The target is a Uri superfamily endonuclease from Alphaproteobacteria.

Target sequence: MSLPVGLRDCICGARWVSERTVAHLPDGPGSYVLLIRLPRRLPLDMPRLGNPVLSRGWYAYCGSAHGPGGIRARVSRHMRREKTLRWHVDRLTIAAGEVRAAAFADRGECDLVATLMQAGFTVPVSGFGSTDCRVCPAHLLRWPGQGATVVGSAVT

Starting minibinder: MPSKEYLLREMLKAAEQGERNLERALKKGRIEEEGGKEAIKHAKKLKKAIKKGDVKKIRKAAFEVSDSANPNAAFNRLFRFLAQL

In silico complex, binder last:
Amino acid sequence: MSLPVGLRDCICGARWVSERTVAHLPDGPGSYVLLIRLPRRLPLDMPRLGNPVLSRGWYAYCGSAHGPGGIRARVSRHMRREKTLRWHVDRLTIAAGEVRAAAFADRGECDLVATLMQAGFTVPVSGFGSTDCRVCPAHLLRWPGQGATVVGSAVT
Amino acid sequence: MPSKEYLLREMLKAAEQGERNLERALKKGRIEEEGGKEAIKHAKKLKKAIKKGDVKKIRKAAFEVSDSANPNAAFNRLFRFLAQL
């Protein structure tokens, strides 16, 4: 894995796969996290969300897959670059320079969102990807970069 | 163990609610327009297959819905019932 160290370790126990290793993901139900690198700014032509503009950098998307083919099938679709837009996150994965994923069979989407926010991720677009969720501010989060992982030393 | 009849009935209820949730999400702009319309078409196919009790067609249509219509709690309930079928 060639992820930045702070990003690689953002969730305890994550095993990050690439498009080449996506077959290692389980085909059962559960949650997943996508790490998406945007190589340049990305205007989202989404008037209902205020036409936000995403800066370049790393983003995390938390989702779940309970249908046929499970996590493996869902993540494999997310990693395809040619696809009909169906989820809002498809706008990011089509434009991405890099996509990584990890499976979390026994954790819920909102738990993963909370974990990432506690690790310093921020909400770039309120309500993005939270169709059924009333608890989370969004299911797309932005990694603030290497410095966020050292905020608030436990020694003090 | 639930009967096939019970599972099909519960799956139909879940598919109907899932379709309503898709329509609401599309209207509110929470999913992409083209993909959302396609997901609704797949949900209608899934309901038709459930009404016929054709398990092979149900599994095929469920995959198409799953590929096009996540996250939606009603469809997740459907998938849990399908796993018992």

Every structure and binding effect described here is predicted by computation, not measured in the laboratory.

## G29S and G35E

With G29S and G35E, predicted affinity is lower. In the starting binder, loop residue G29 makes a backbone hydrogen bond with target H88, and G35 in helix 2 bonds backbone to backbone with target L85. The variant has no reliable bound pose. Glycine allows tight turns and close approaches, so either new side chain could be the problem.

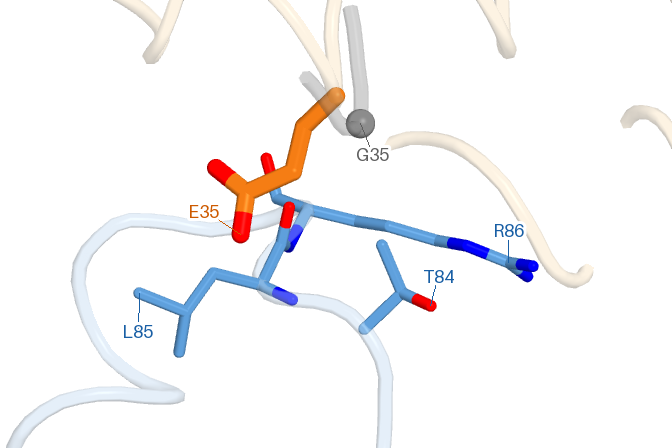
G35E, laid onto the earlier pose, is shown near target T84, L85 and R86, with the old side chain gray, the new one orange and the target's residues blue. Only one of the repeated predictions is pictured each time, with dashes for its possible hydrogen bonds; the text follows the consensus of the predictions, so the two can differ.

## G29S and F79Y

Pairing G29S with F79Y leaves predicted binding about the same. Serine gives up the bond to target H88 and only grazes the surface, while tyrosine in helix 4 covers target H66, G67 and P68 as phenylalanine did. Since S29 is tolerated here, G35E is the likelier cause of the previous loss.

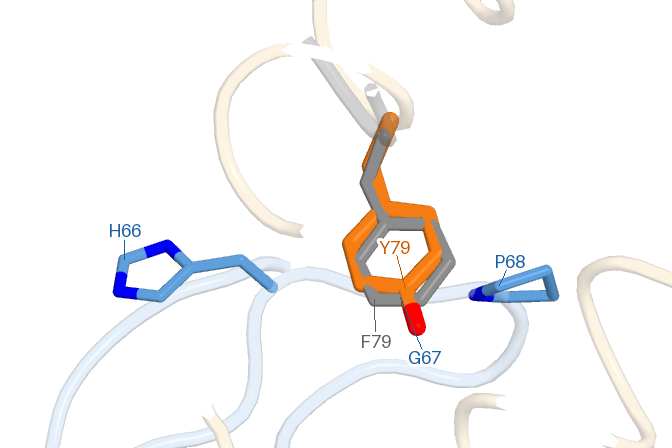
F79Y is shown with target H66, G67 and P68.

## R30D

R30D makes little difference to predicted affinity. The loop arginine sat near target R134, a like charge, whereas aspartate forms a salt bridge with target R48. The better charge match brings no evident gain. Both residues make a backbone hydrogen bond with target H88, which may matter more than the side chain.

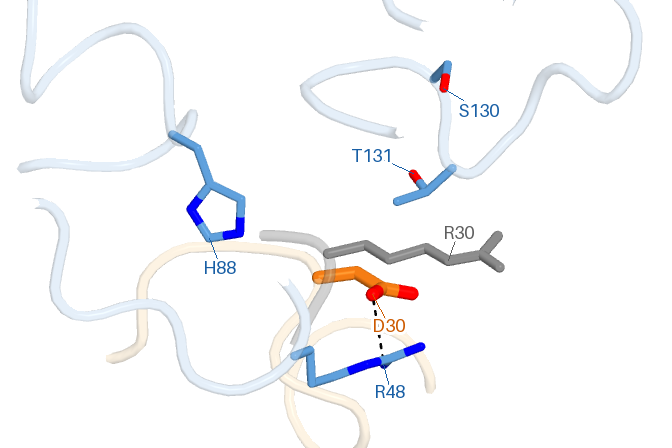
R30D is shown with target R48, H88, S130 and T131.

## G35H

G35H comes out far behind in the prediction. The glycine's backbone bond to target L85 gives way to a complex with no dependable pose. Histidine and glutamate differ in shape and charge, yet both accompany this result, which suggests that helix 2 lies too close to the target here to accommodate a sizeable side chain.

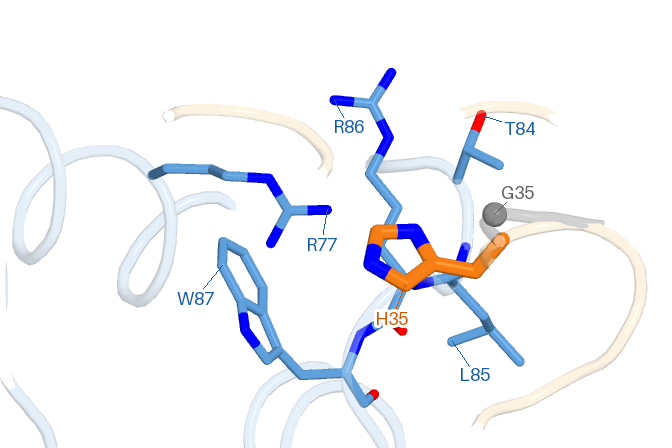
G35H, laid onto the earlier pose, is shown near target R77 and T84 through W87.

## R30A and N70T

The variant with R30A and N70T finishes roughly level in the prediction. Alanine keeps the backbone bond with target H88, again implying that the side chain at 30 is dispensable. In the loop after helix 3, threonine rests against target W87 just as asparagine did. The starting sequence remains the working design.

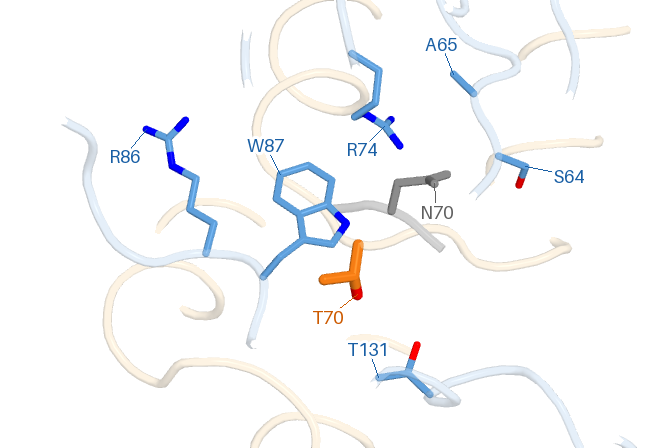
N70T is shown with target S64, R74, R86 and W87.

## N70E

N70E is predicted to boost binding greatly. Glutamate still lies against target W87, and binder S66 gains a backbone hydrogen bond with that tryptophan, while binder G29 and E32 lose backbone bonds with target H88 and R86. A longer, acidic side chain may suit this arginine-rich surface, but the contacts do not account for so large a gain. E70 enters the working design.

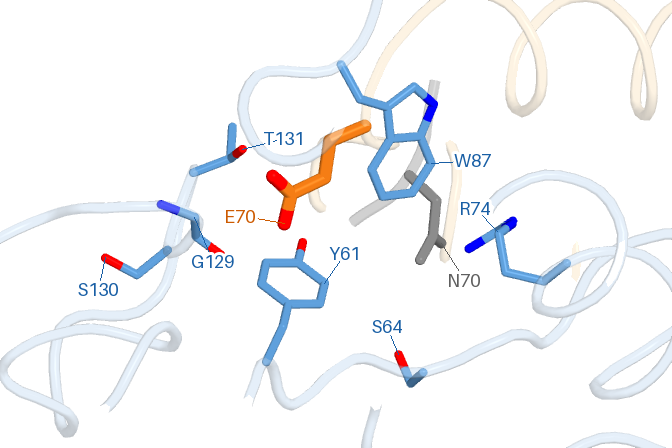
N70E is shown with target Y61, S64, R74, W87 and T131.

## E32Y and R59I

Predicted affinity is much lower with E32Y and R59I. Binder E32, in the loop before helix 2, lies along target L85 through H88, hydrogen-bonding to H88 and forming a salt bridge with R91. Tyrosine keeps much of the packing but neither polar link. In helix 3, isoleucine loses the arginine's faint contact with target P68. Position 32 looks the likelier cause, though the swaps are not separated here.

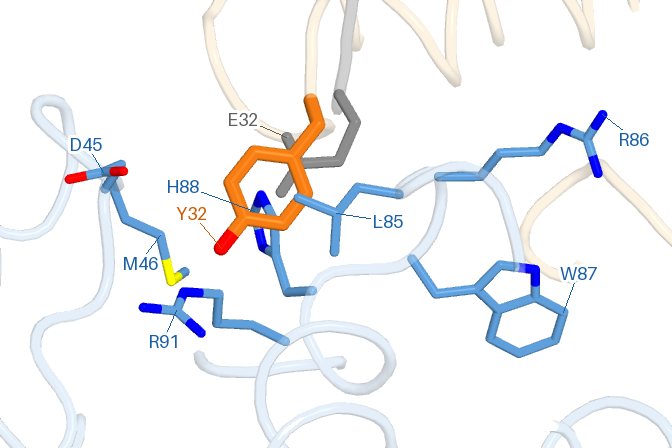
E32Y is shown with target D45, L85, W87, H88 and R91.

## E32Q and D67I

Together, E32Q and D67I are predicted to diminish binding sharply. Glutamine retains the glutamate's packing and has a backbone bond with target H88, but cannot form the salt bridge to R91. Binder D67 in helix 3 paired with target R77, R80 and R86, whereas isoleucine makes only a backbone bond with W87. Both swaps remove an acid facing arginine, so either could be costly.

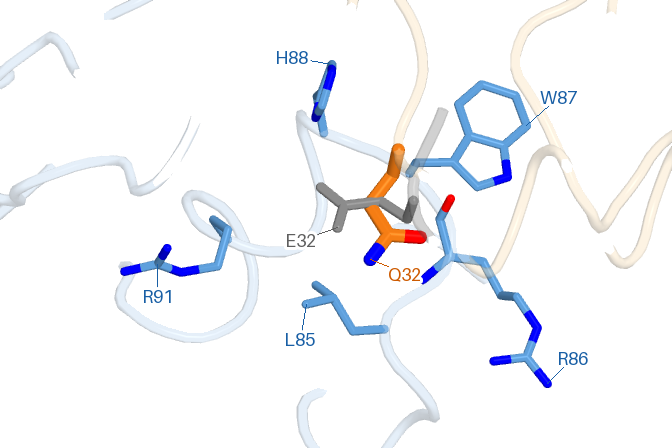
E32Q is shown with target L85 through H88 and R91.

## N72L and R80Y

N72L with R80Y falls well behind in the prediction. The binder's loop asparagine only brushed target D132, and leucine now presses against it, a poor chemical match for a carboxylate. Binder position 80 in helix 4 has no consistent target contact before or after. Elsewhere, binder A62 leaves target P68 and S66 loses its bond with W87, so a shifted fit may contribute.

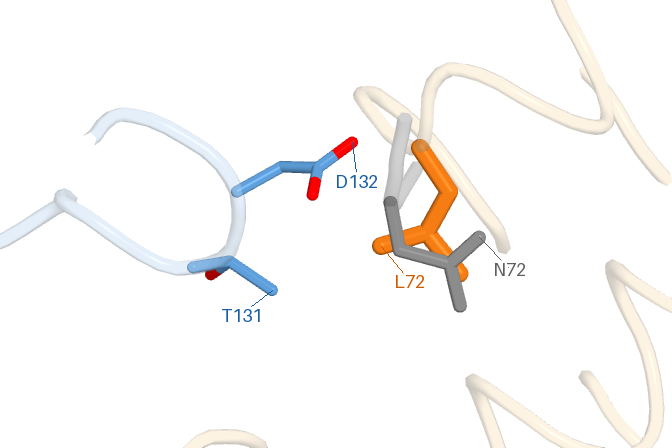
N72L is shown with target T131 and D132.

## E38K and S68D

Combining E38K and S68D gives a much lower predicted affinity. In helix 2, lysine lies against target T84, where glutamate had lightly touched R86. In helix 3, aspartate turns the serine's marginal contact into a salt bridge with target R86 and a backbone bond with W87. However, binder D67 loses its own bridge to R86, so the new acid may merely take over a neighbour's partner. A lysine near that arginine could also be unfavorable.

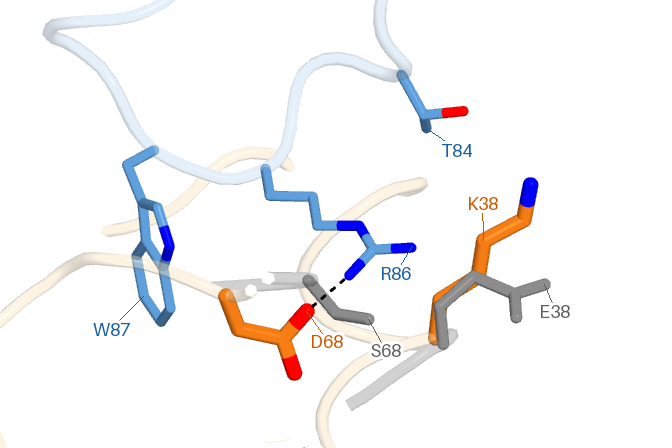
S68D and E38K are shown with target T84, R86 and W87.

## E38Q and E70W

E38Q and E70W are predicted to diminish binding substantially. Glutamine, like the glutamate before it, hardly reaches the target. Tryptophan extends the contact at 70 from target W87 to T131 and D132, but binder D67 loses its packing and salt bridge with target R77. The bulky ring may displace the end of helix 3, and the pair also removes negative charge facing a basic surface.

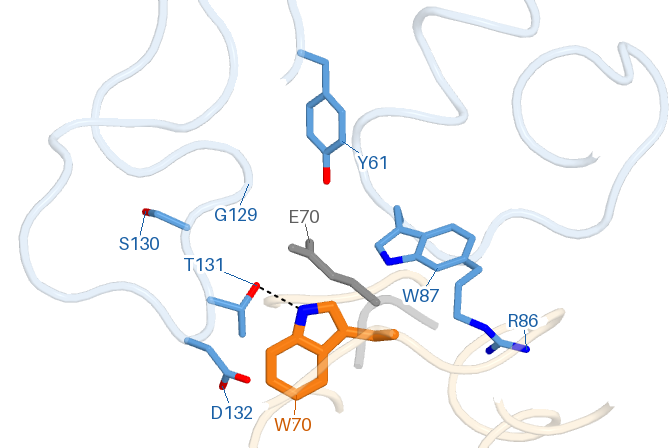
E70W is shown with target Y61, W87, T131 and D132.

## D67W and E70D

The prediction puts D67W with E70D far behind. Tryptophan preserves the packing and backbone bond with target R77 but forfeits the salt bridges to R77, R80 and R86. The shorter acid at 70 stays on target W87 and gains a bridge to R74, which is not enough to save the pair. As with isoleucine, losing the charge at 67 is a plausible cause, though neither swap comes alone.

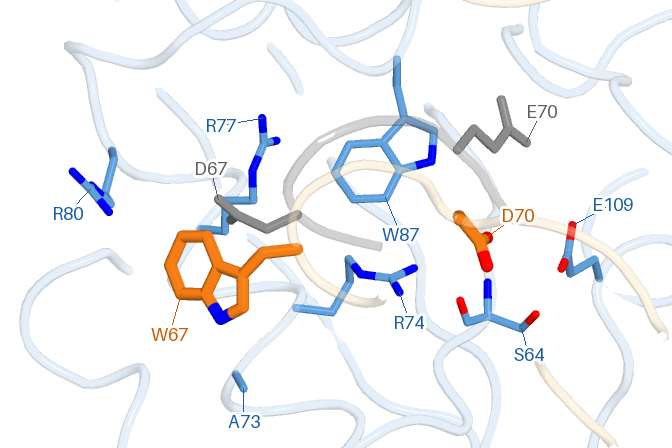
E70D and D67W are shown with target R74, R77, R80 and W87.

## R59Y and A62I

With R59Y and A62I, predicted affinity drops steeply. Both positions are in helix 3 facing target P68, which the alanine lay against and the arginine just reached. No trustworthy pose emerges, so the new contacts cannot be read. A branched isoleucine may not fit in the alanine's space, but the tyrosine could equally interfere.

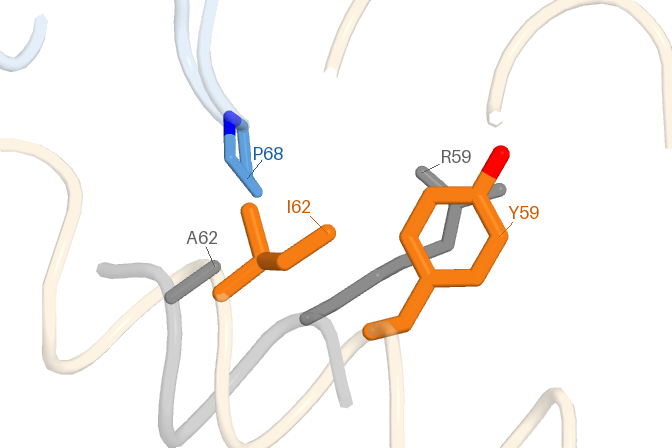
A62I and R59Y are shown with target P68.

## E34K and E38D

E34K with E38D comes out ahead in the prediction. Both helix 2 glutamates made only glancing contacts, with target L85 and R86 respectively. Now K34 packs against target T84, and D38 forms a salt bridge with R86. The shorter acid may place its charge better, though the gain belongs to the pair. Both swaps join E70 in the working design.

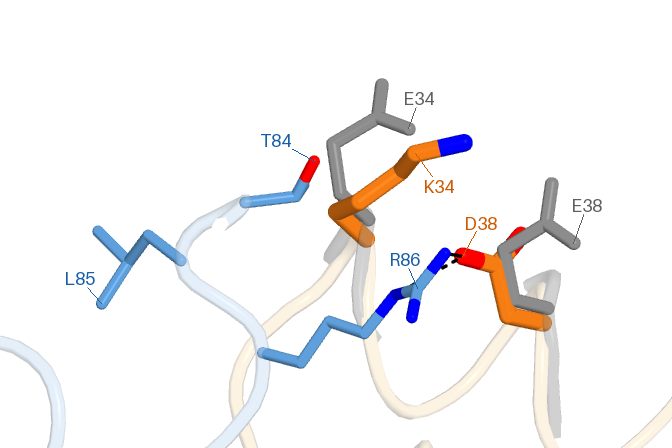
E34K and E38D are shown with target T84, L85 and R86.

## E70D and P71V

Predicted binding is much weaker with E70D and P71V. In the current model, binder E70 hydrogen-bonds to target Y61 and lies on W87, although near the like-charged E109. Aspartate keeps only the W87 contact. Valine loses the proline's packing on that same ring and presumably loosens the loop. Both variants containing D70 fare poorly, hinting that reach matters, but each carries another swap.

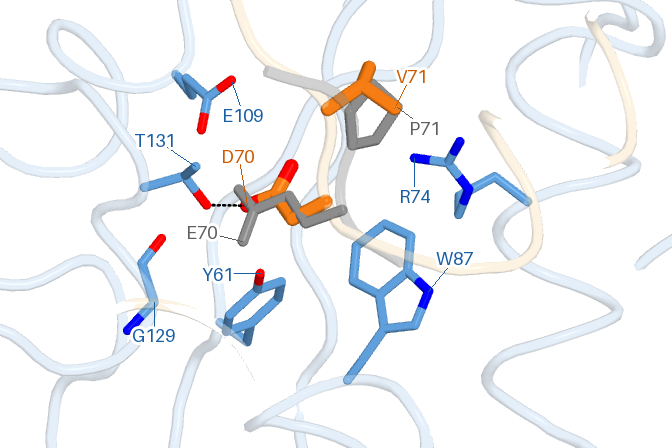
E70D and P71V are shown with target Y61, R74, W87 and E109.

## E33K and N76D

Predicted affinity is higher with E33K and N76D. Position 33 in helix 2 has no lasting target contact either way, and position 76 in helix 4 still only skims target H66, so direct contacts do not explain the gain. Elsewhere, binder R30 and E32 gain hydrogen bonds with target H88, S66 trades its backbone bond with W87 for one with R74, and E70 moves away from Y61 and E109. Both swaps are carried into the working design.

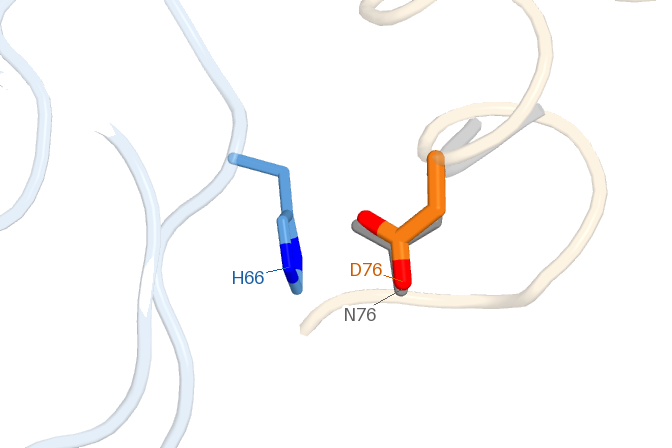
N76D is shown with target H66.

## E32Y

On its own, E32Y is predicted to diminish binding markedly. Tyrosine covers the same stretch, target L85 through H88, but lacks the glutamate's hydrogen bond to H88 and salt bridge to R91. Binder R30 also loses its bond with H88. This isolates the cost of the swap and suggests that packing cannot substitute for the carboxylate, consistent with the earlier tyrosine and glutamine variants.

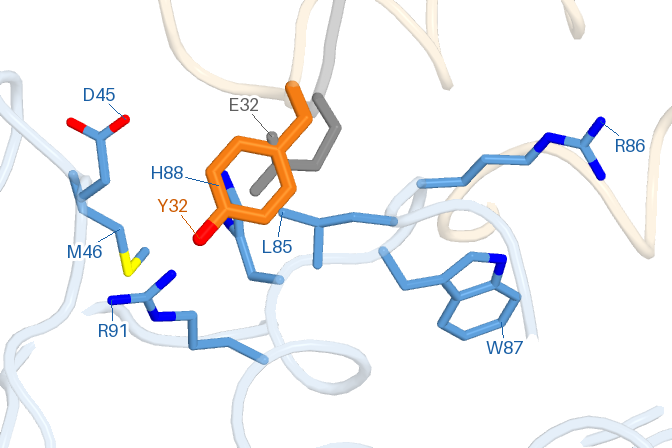
E32Y is shown with target L85 through H88 and R91.

## G29Q and F79Y

G29Q with F79Y leaves predicted affinity essentially unchanged. Where the loop glycine was barely in contact, glutamine lies against target R48 and makes a backbone hydrogen bond with it, to no apparent benefit. Tyrosine again matches phenylalanine over target H66, G67 and P68. Neither swap is kept.

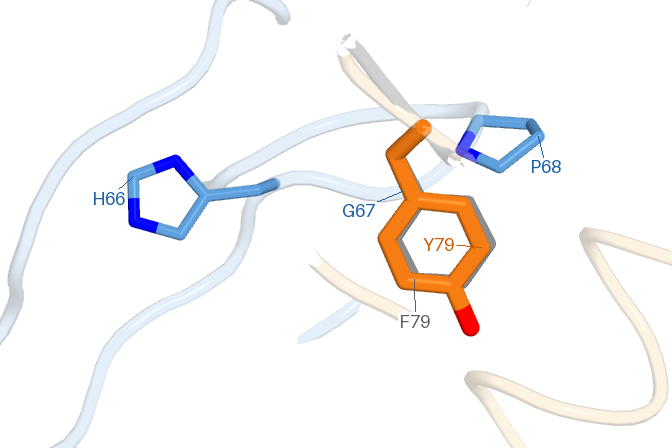
F79Y is shown with target H66, G67 and P68.

## The final design

The best design overall carries E33K, E34K, E38D, N70E and N76D. It comes out far ahead of the start in the prediction, with a confidently modelled interface.

Final sequence: MPSKEYLLREMLKAAEQGERNLERALKKGRIEKKGGKDAIKHAKKLKKAIKKGDVKKIRKAAFEVSDSAEPNAAFDRLFRFLAQL

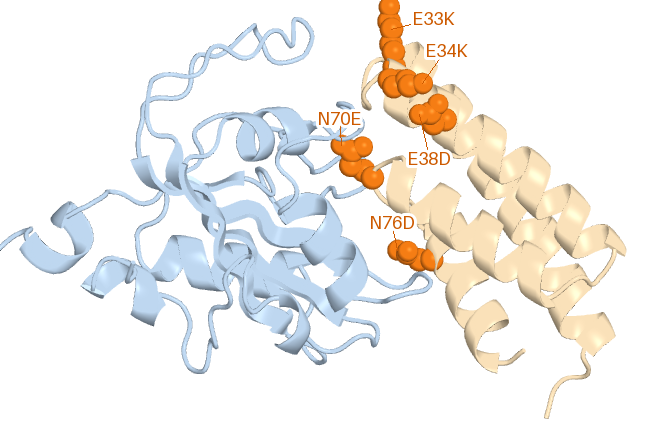
The whole final complex is shown with the target pale blue, the binder pale orange and the side chains that differ from the start as orange spheres.

## What this target wants

The predictions favor a binder that meets the target's T84 to H88 loop and nearby arginines with well-placed acids. The clearest preferences are glutamate at binder position 32, engaging target H88 and R91, and glutamate at 70, against target W87. Aspartates at 67 and 38, facing target R77 and R86, are supported by paired swaps, as are K33, K34 and D76.

Around these charges, the models favor a close fit: glycine at binder position 35, alanine at 62 and proline at 71, the last two on paired evidence. Binder R59, A62 and F63 meet target P68, S66 hydrogen-bonds to target R74, and either phenylalanine or tyrosine at 79 covers target H66 through P68. Binder positions 29 and 30 tolerate varied side chains.

The predictions argue against adding bulk at 35 or replacing the acid at 32, and more tentatively against hydrophobic residues at 67 and 72, a larger residue at 62, or tryptophan or aspartate at 70. A new salt bridge is no guarantee of higher predicted affinity, especially when it takes a partner from an existing one.